Nanobody variants against the DNA base-flipping protein YbcN

Target, YbcN from Gammaproteobacteria: FRMVLKPWREKRSLSQNALSHMWYSEISEYLISRGKTFATPAWVKDALKHTYLGYETKDLVDVVTGDITTIQSLRHTSDLDTGEMYVFLCKVEAWAMNIGCHLTIPQSSEFQQLRDKQEA

Starting nanobody and first template (both chains numbered sequentially): EVQLVESGGGVVQPGGSLRLSCAASGFTDDDDIMYWYRQAAGIERELIASITYDGTTDYADSVKGRFTISRDNSENTMYLQMNSLRAEDTGLYYCVKLLIYDRRPPRFDFVWGQGTLVTVSS

Every statement about structure or binding here rests on computation, not on experimental measurement.

1. What happens when the binder takes D32W in CDR1 together with I100E in CDR3? Prediction: Computed binding goes down sharply. In the template, D32 only grazes target K36, while I100 rests against target K36, F38 and W43. The candidate has no reliable pose. A charged glutamate probably suits those aromatic rings poorly, but the effects of the two substitutions cannot be separated.

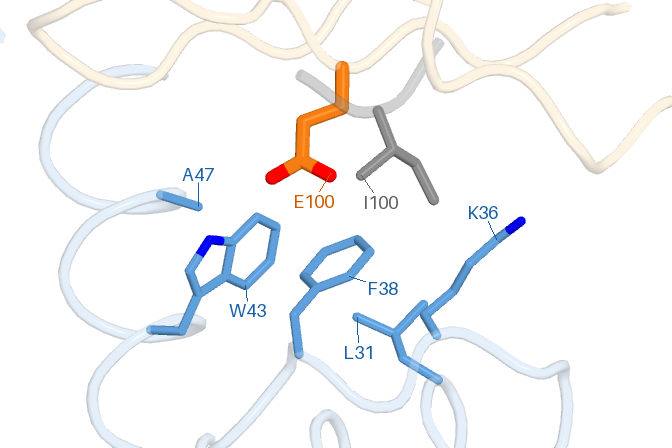
I100E laid onto the template's pose near target K36, F38 and W43, with the old side chain gray, the new one orange and target residues blue. In every panel, a dashed line is a polar contact in that particular model; only those that persist from model to model count as bonds in the text.

2. How does the CDR3 pair F108Y and F110W fare? Prediction: The modelled interaction gets weaker. Binder F108 nestles among target L31, W43, A47, L48 and W95, and its backbone hydrogen-bonds to target T51. Binder F110 lies against target W95, N98 and I99. Both substitutions add bulk and a polar group, which this largely hydrophobic surface may not accommodate, though the new contacts are uncertain and neither change is tested alone here.

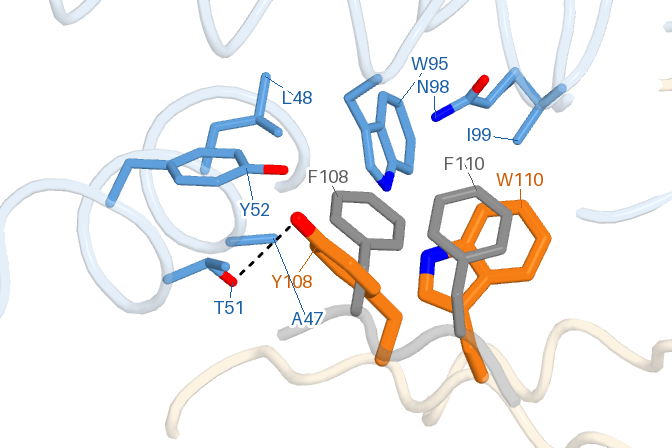
F108Y and F110W with target A47, L48, T51, W95, N98 and I99.

3. What does P106T do in CDR3? Prediction: It is expected to reduce affinity greatly. The binder's proline sits against W43, D46, A47 and H50 along a target helix, and with threonine the binder cannot be placed with confidence. Proline plausibly supplies both a compact nonpolar surface and a constraint on the loop's shape.

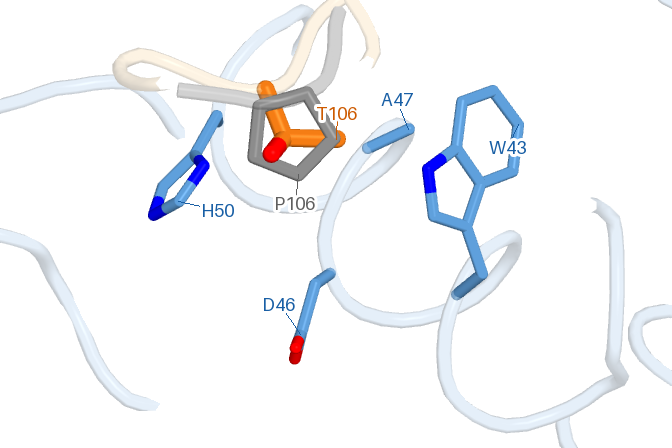
P106T beside target W43, D46, A47 and H50.

4. What about P105S, one position earlier? Prediction: The predicted effect is negative. Binder P105 leans on target H50, and the serine candidate finds no well-defined position on the target. A small polar side chain may give up the ring-to-ring contact while loosening the loop.

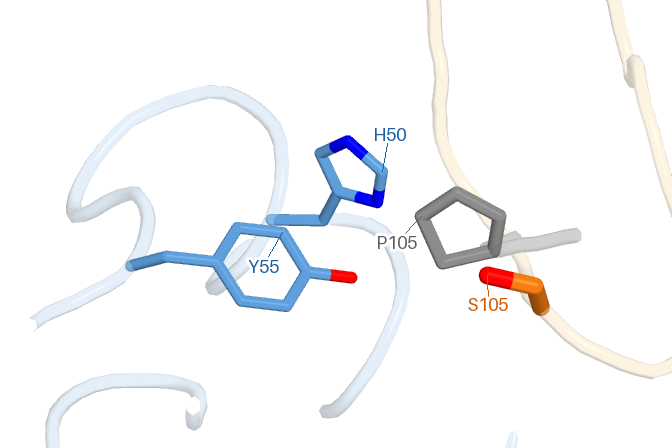
P105S with target H50 and Y55.

5. How does P105Q, with a longer side chain, compare with the template? Prediction: Computed binding goes down. No dependable pose shows whether glutamine reaches target H50. Since short and long polar replacements both fall behind, the proline ring itself is probably what helps.

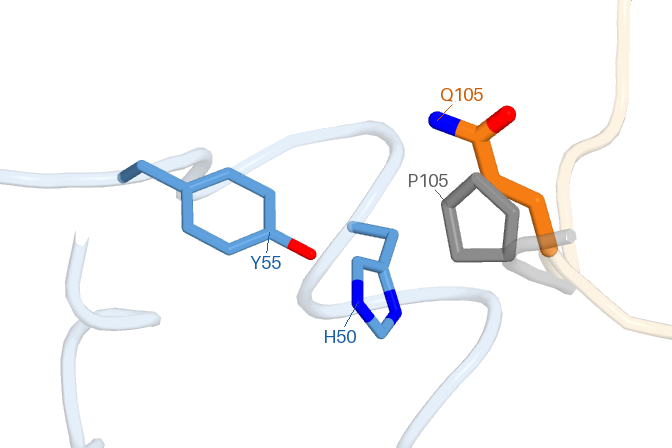
P105Q laid onto the template's pose, with target H50 and Y55.

6. What follows from D32N, which turns a CDR1 acid into an amide? Prediction: The modelled interaction weakens. Binder D32 has only marginal contact with target K36, and the candidate's placement is unresolved. Some attraction to the lysine may be lost, but the contacts do not clearly explain the result.

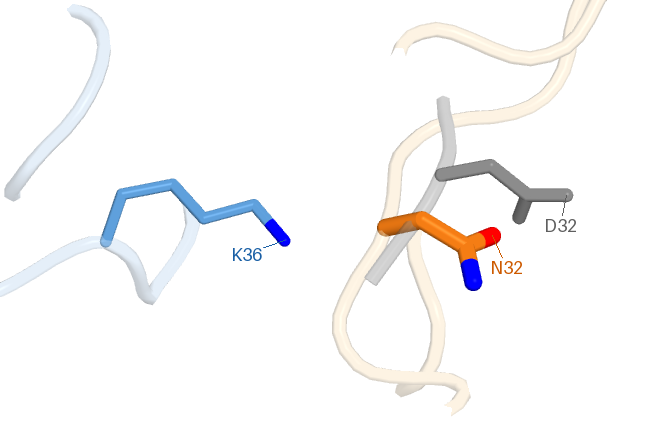
D32N near target K36.

7. What is the effect of F108R in CDR3? Prediction: A large drop in affinity is expected. The template's phenylalanine occupies the hydrophobic patch around target L31, L48 and W95, whereas the arginine candidate has no trustworthy pose. Burying a positive charge among those side chains is likely to be costly.

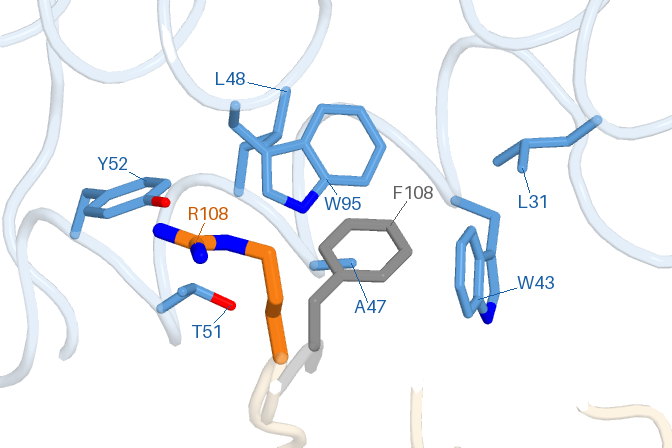
F108R laid onto the template's pose, among target L31, W43, A47, L48 and W95.

8. And F108W, which keeps the position aromatic? Prediction: Computed binding goes down, though less than with arginine. The binding geometry becomes uncertain, so none of phenylalanine's contacts can be confirmed for tryptophan. Its larger ring system may fit poorly between target W43 and W95.

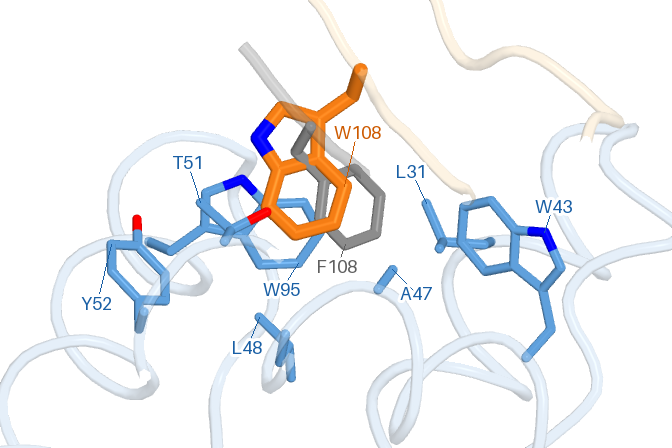
F108W among target L31, W43, A47, L48 and W95.

9. What comes of combining D32S in CDR1 with Y53D in CDR2? Prediction: The predicted effect is positive, and this candidate becomes the template. Binder Y53 has no consistent partner, but D53 forms a salt bridge with target K36. Binder S32, like the aspartate before it, merely brushes that lysine. Nearby, binder D31 loses its backbone hydrogen bond to target K36 and gains contact with target F38. The new charge pair is a plausible contributor, although neither substitution is tested alone.

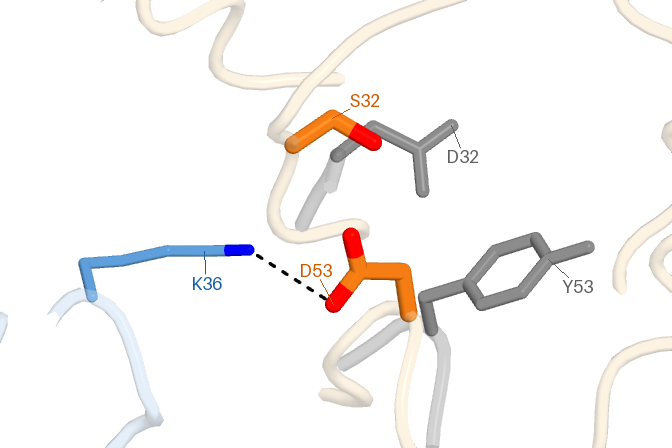
D32S and Y53D with target K36.

10. How does F108Y behave by itself on the new template? Prediction: The modelled interaction gets much weaker. Phenylalanine's close contacts with the target's hydrophobic patch give way to an ill-defined pose. Tyrosine adds only a hydroxyl, which suggests that the site lacks either the room or a hydrogen-bonding partner for it.

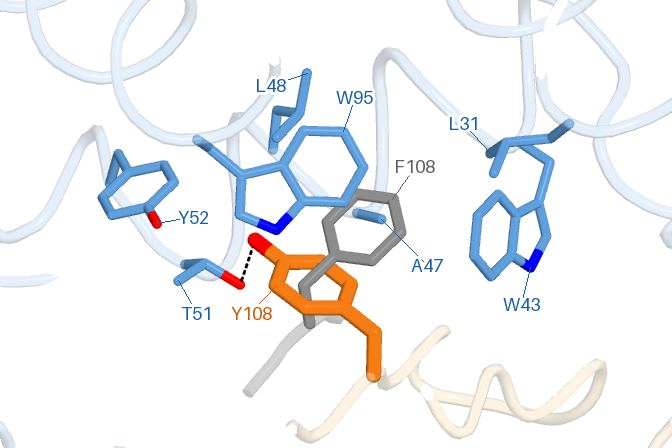
F108Y among target L31, W43, A47, L48 and W95.

11. What does D102P do in CDR3? Prediction: It is expected to enhance affinity, and it joins D32S and Y53D in the template. Proline keeps aspartate's contact with target F38 and its backbone hydrogen bond to target W43, while binder L98 loses contact with target I99. No new contact accounts for the gain. An uncharged, nonpolar side chain may simply be a better neighbour for the target's aromatic rings.

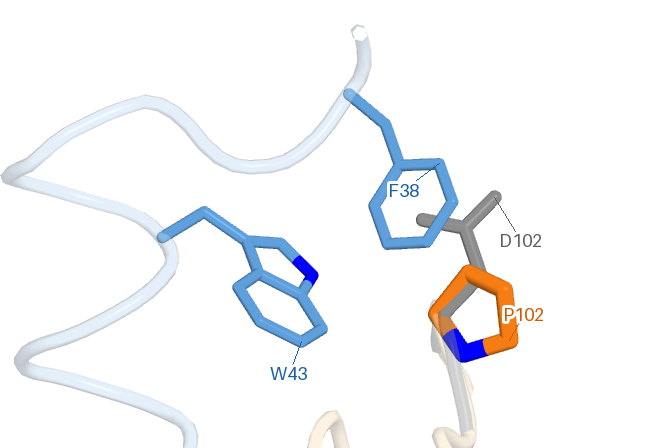
D102P beside target F38 and W43.

12. What happens when D30R in CDR1 accompanies F108W? Prediction: Computed binding goes down steeply, so the template stays. Binder position 30 hardly reaches target K36 with either side chain. Binder W108 still meets target W43, A47, L48 and W95, but loses the contact with target L31 and the backbone hydrogen bond to target T51. Binder L98 also parts from target W95, and binder F110 from target N98. The larger ring seems to unseat the loop, though an arginine near the target's lysine could add to the cost.

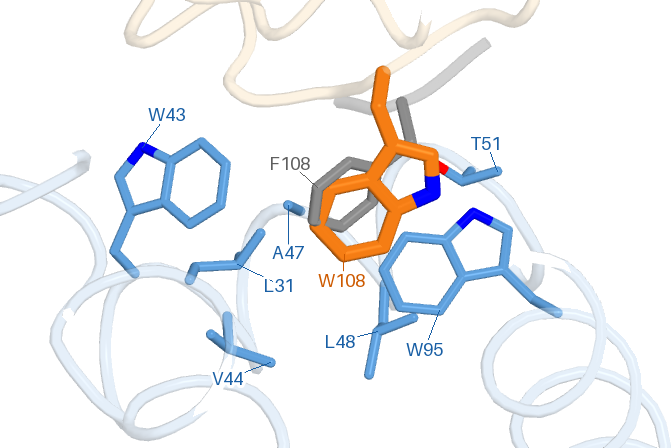
F108W with target L31, W43, A47, L48, T51 and W95.

13. How does Y101P in CDR3 fare? Prediction: The predicted effect is strongly negative. Binder Y101 only skims target W43, yet the proline candidate yields no convincing complex. Direct contacts explain little here. Proline removes a backbone NH and restricts the chain, which may displace the binder's neighbouring I100 and P102.

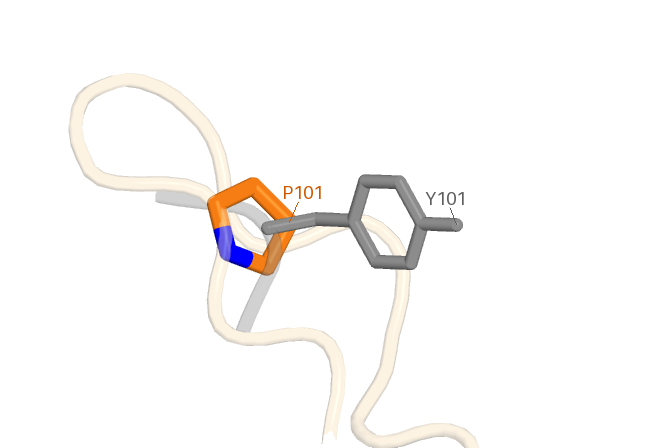
Y101P, with no target residue close enough to be drawn.

14. What results from F110L in CDR3? Prediction: The modelled interaction gets stronger, and the template takes on this substitution. Where phenylalanine touches target W95, N98 and I99, leucine keeps only N98. Target I99 regains contact with binder L98 and loses it with binder L47. The smaller side chain may let its neighbours settle more comfortably, although the contacts alone do not establish why it helps.

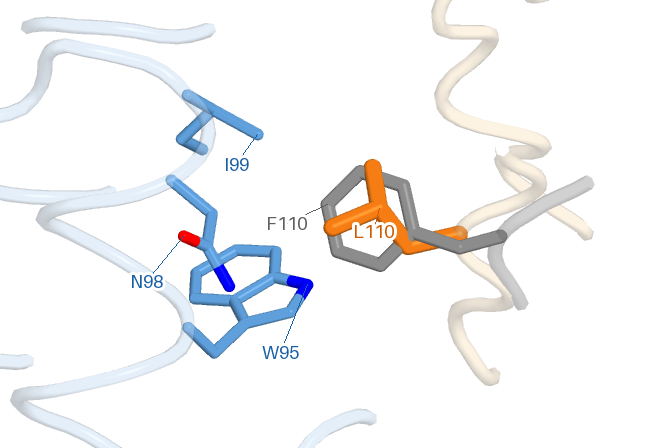
F110L with target W95, N98 and I99.

15. What does P102M do in CDR3? Prediction: Computed binding is essentially unchanged, and the template keeps proline. Methionine makes the same contact with target F38 and the same backbone hydrogen bond to target W43. This suggests that nonpolar character matters more at this position than proline's rigidity.

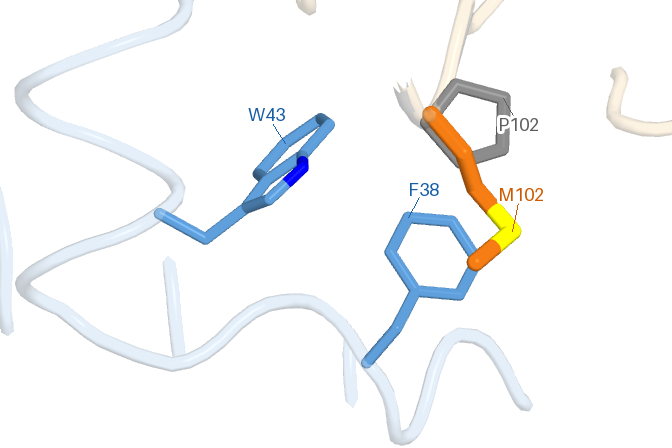
P102M beside target F38 and W43.

The best design overall carries D32S, Y53D, D102P and F110L. Its interface is modelled with confidence, and its predicted binding is far stronger than that of the starting nanobody.

Final sequence: EVQLVESGGGVVQPGGSLRLSCAASGFTDDDSIMYWYRQAAGIERELIASITDDGTTDYADSVKGRFTISRDNSENTMYLQMNSLRAEDTGLYYCVKLLIYPRRPPRFDLVWGQGTLVTVSS

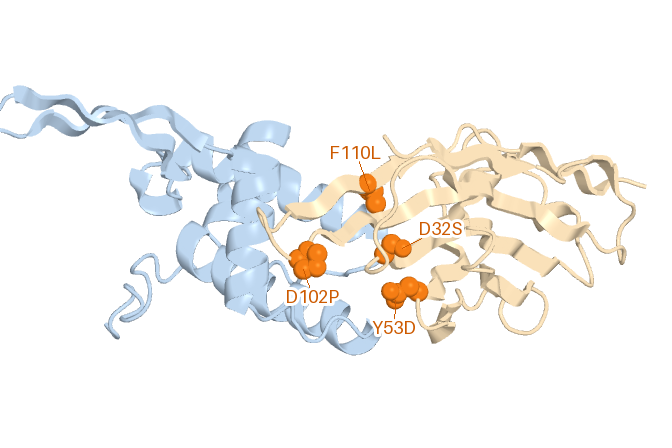
The whole final complex, with the target pale blue, the binder pale orange and the side chains that differ from the start as orange spheres.

For this target, the predictions favor a binder whose CDR3 lays well-fitting nonpolar side chains against the helices and the loop residue F38. Binder F108 occupies the patch formed by target L31, W43, A47, L48 and W95, while binder P105 and P106 cover the helix around target H50. Binder I100 and a proline or methionine at 102 engage target F38 and W43. At binder position 110, beside target N98, leucine is preferred to phenylalanine.

Around that core, the favored design pairs binder D31 and D53 with the positive charge of target K36. Binder Y35 and Y37 hydrogen-bond to target Y30 and the backbone of target N98, respectively, though no candidate tests these tyrosines. The predictions argue against extra bulk, a hydroxyl or a positive charge at binder position 108, polar replacements for the prolines at 105 and 106, proline at 101, and D32N alone. They also disfavor the pair D32W and I100E, without showing which is responsible.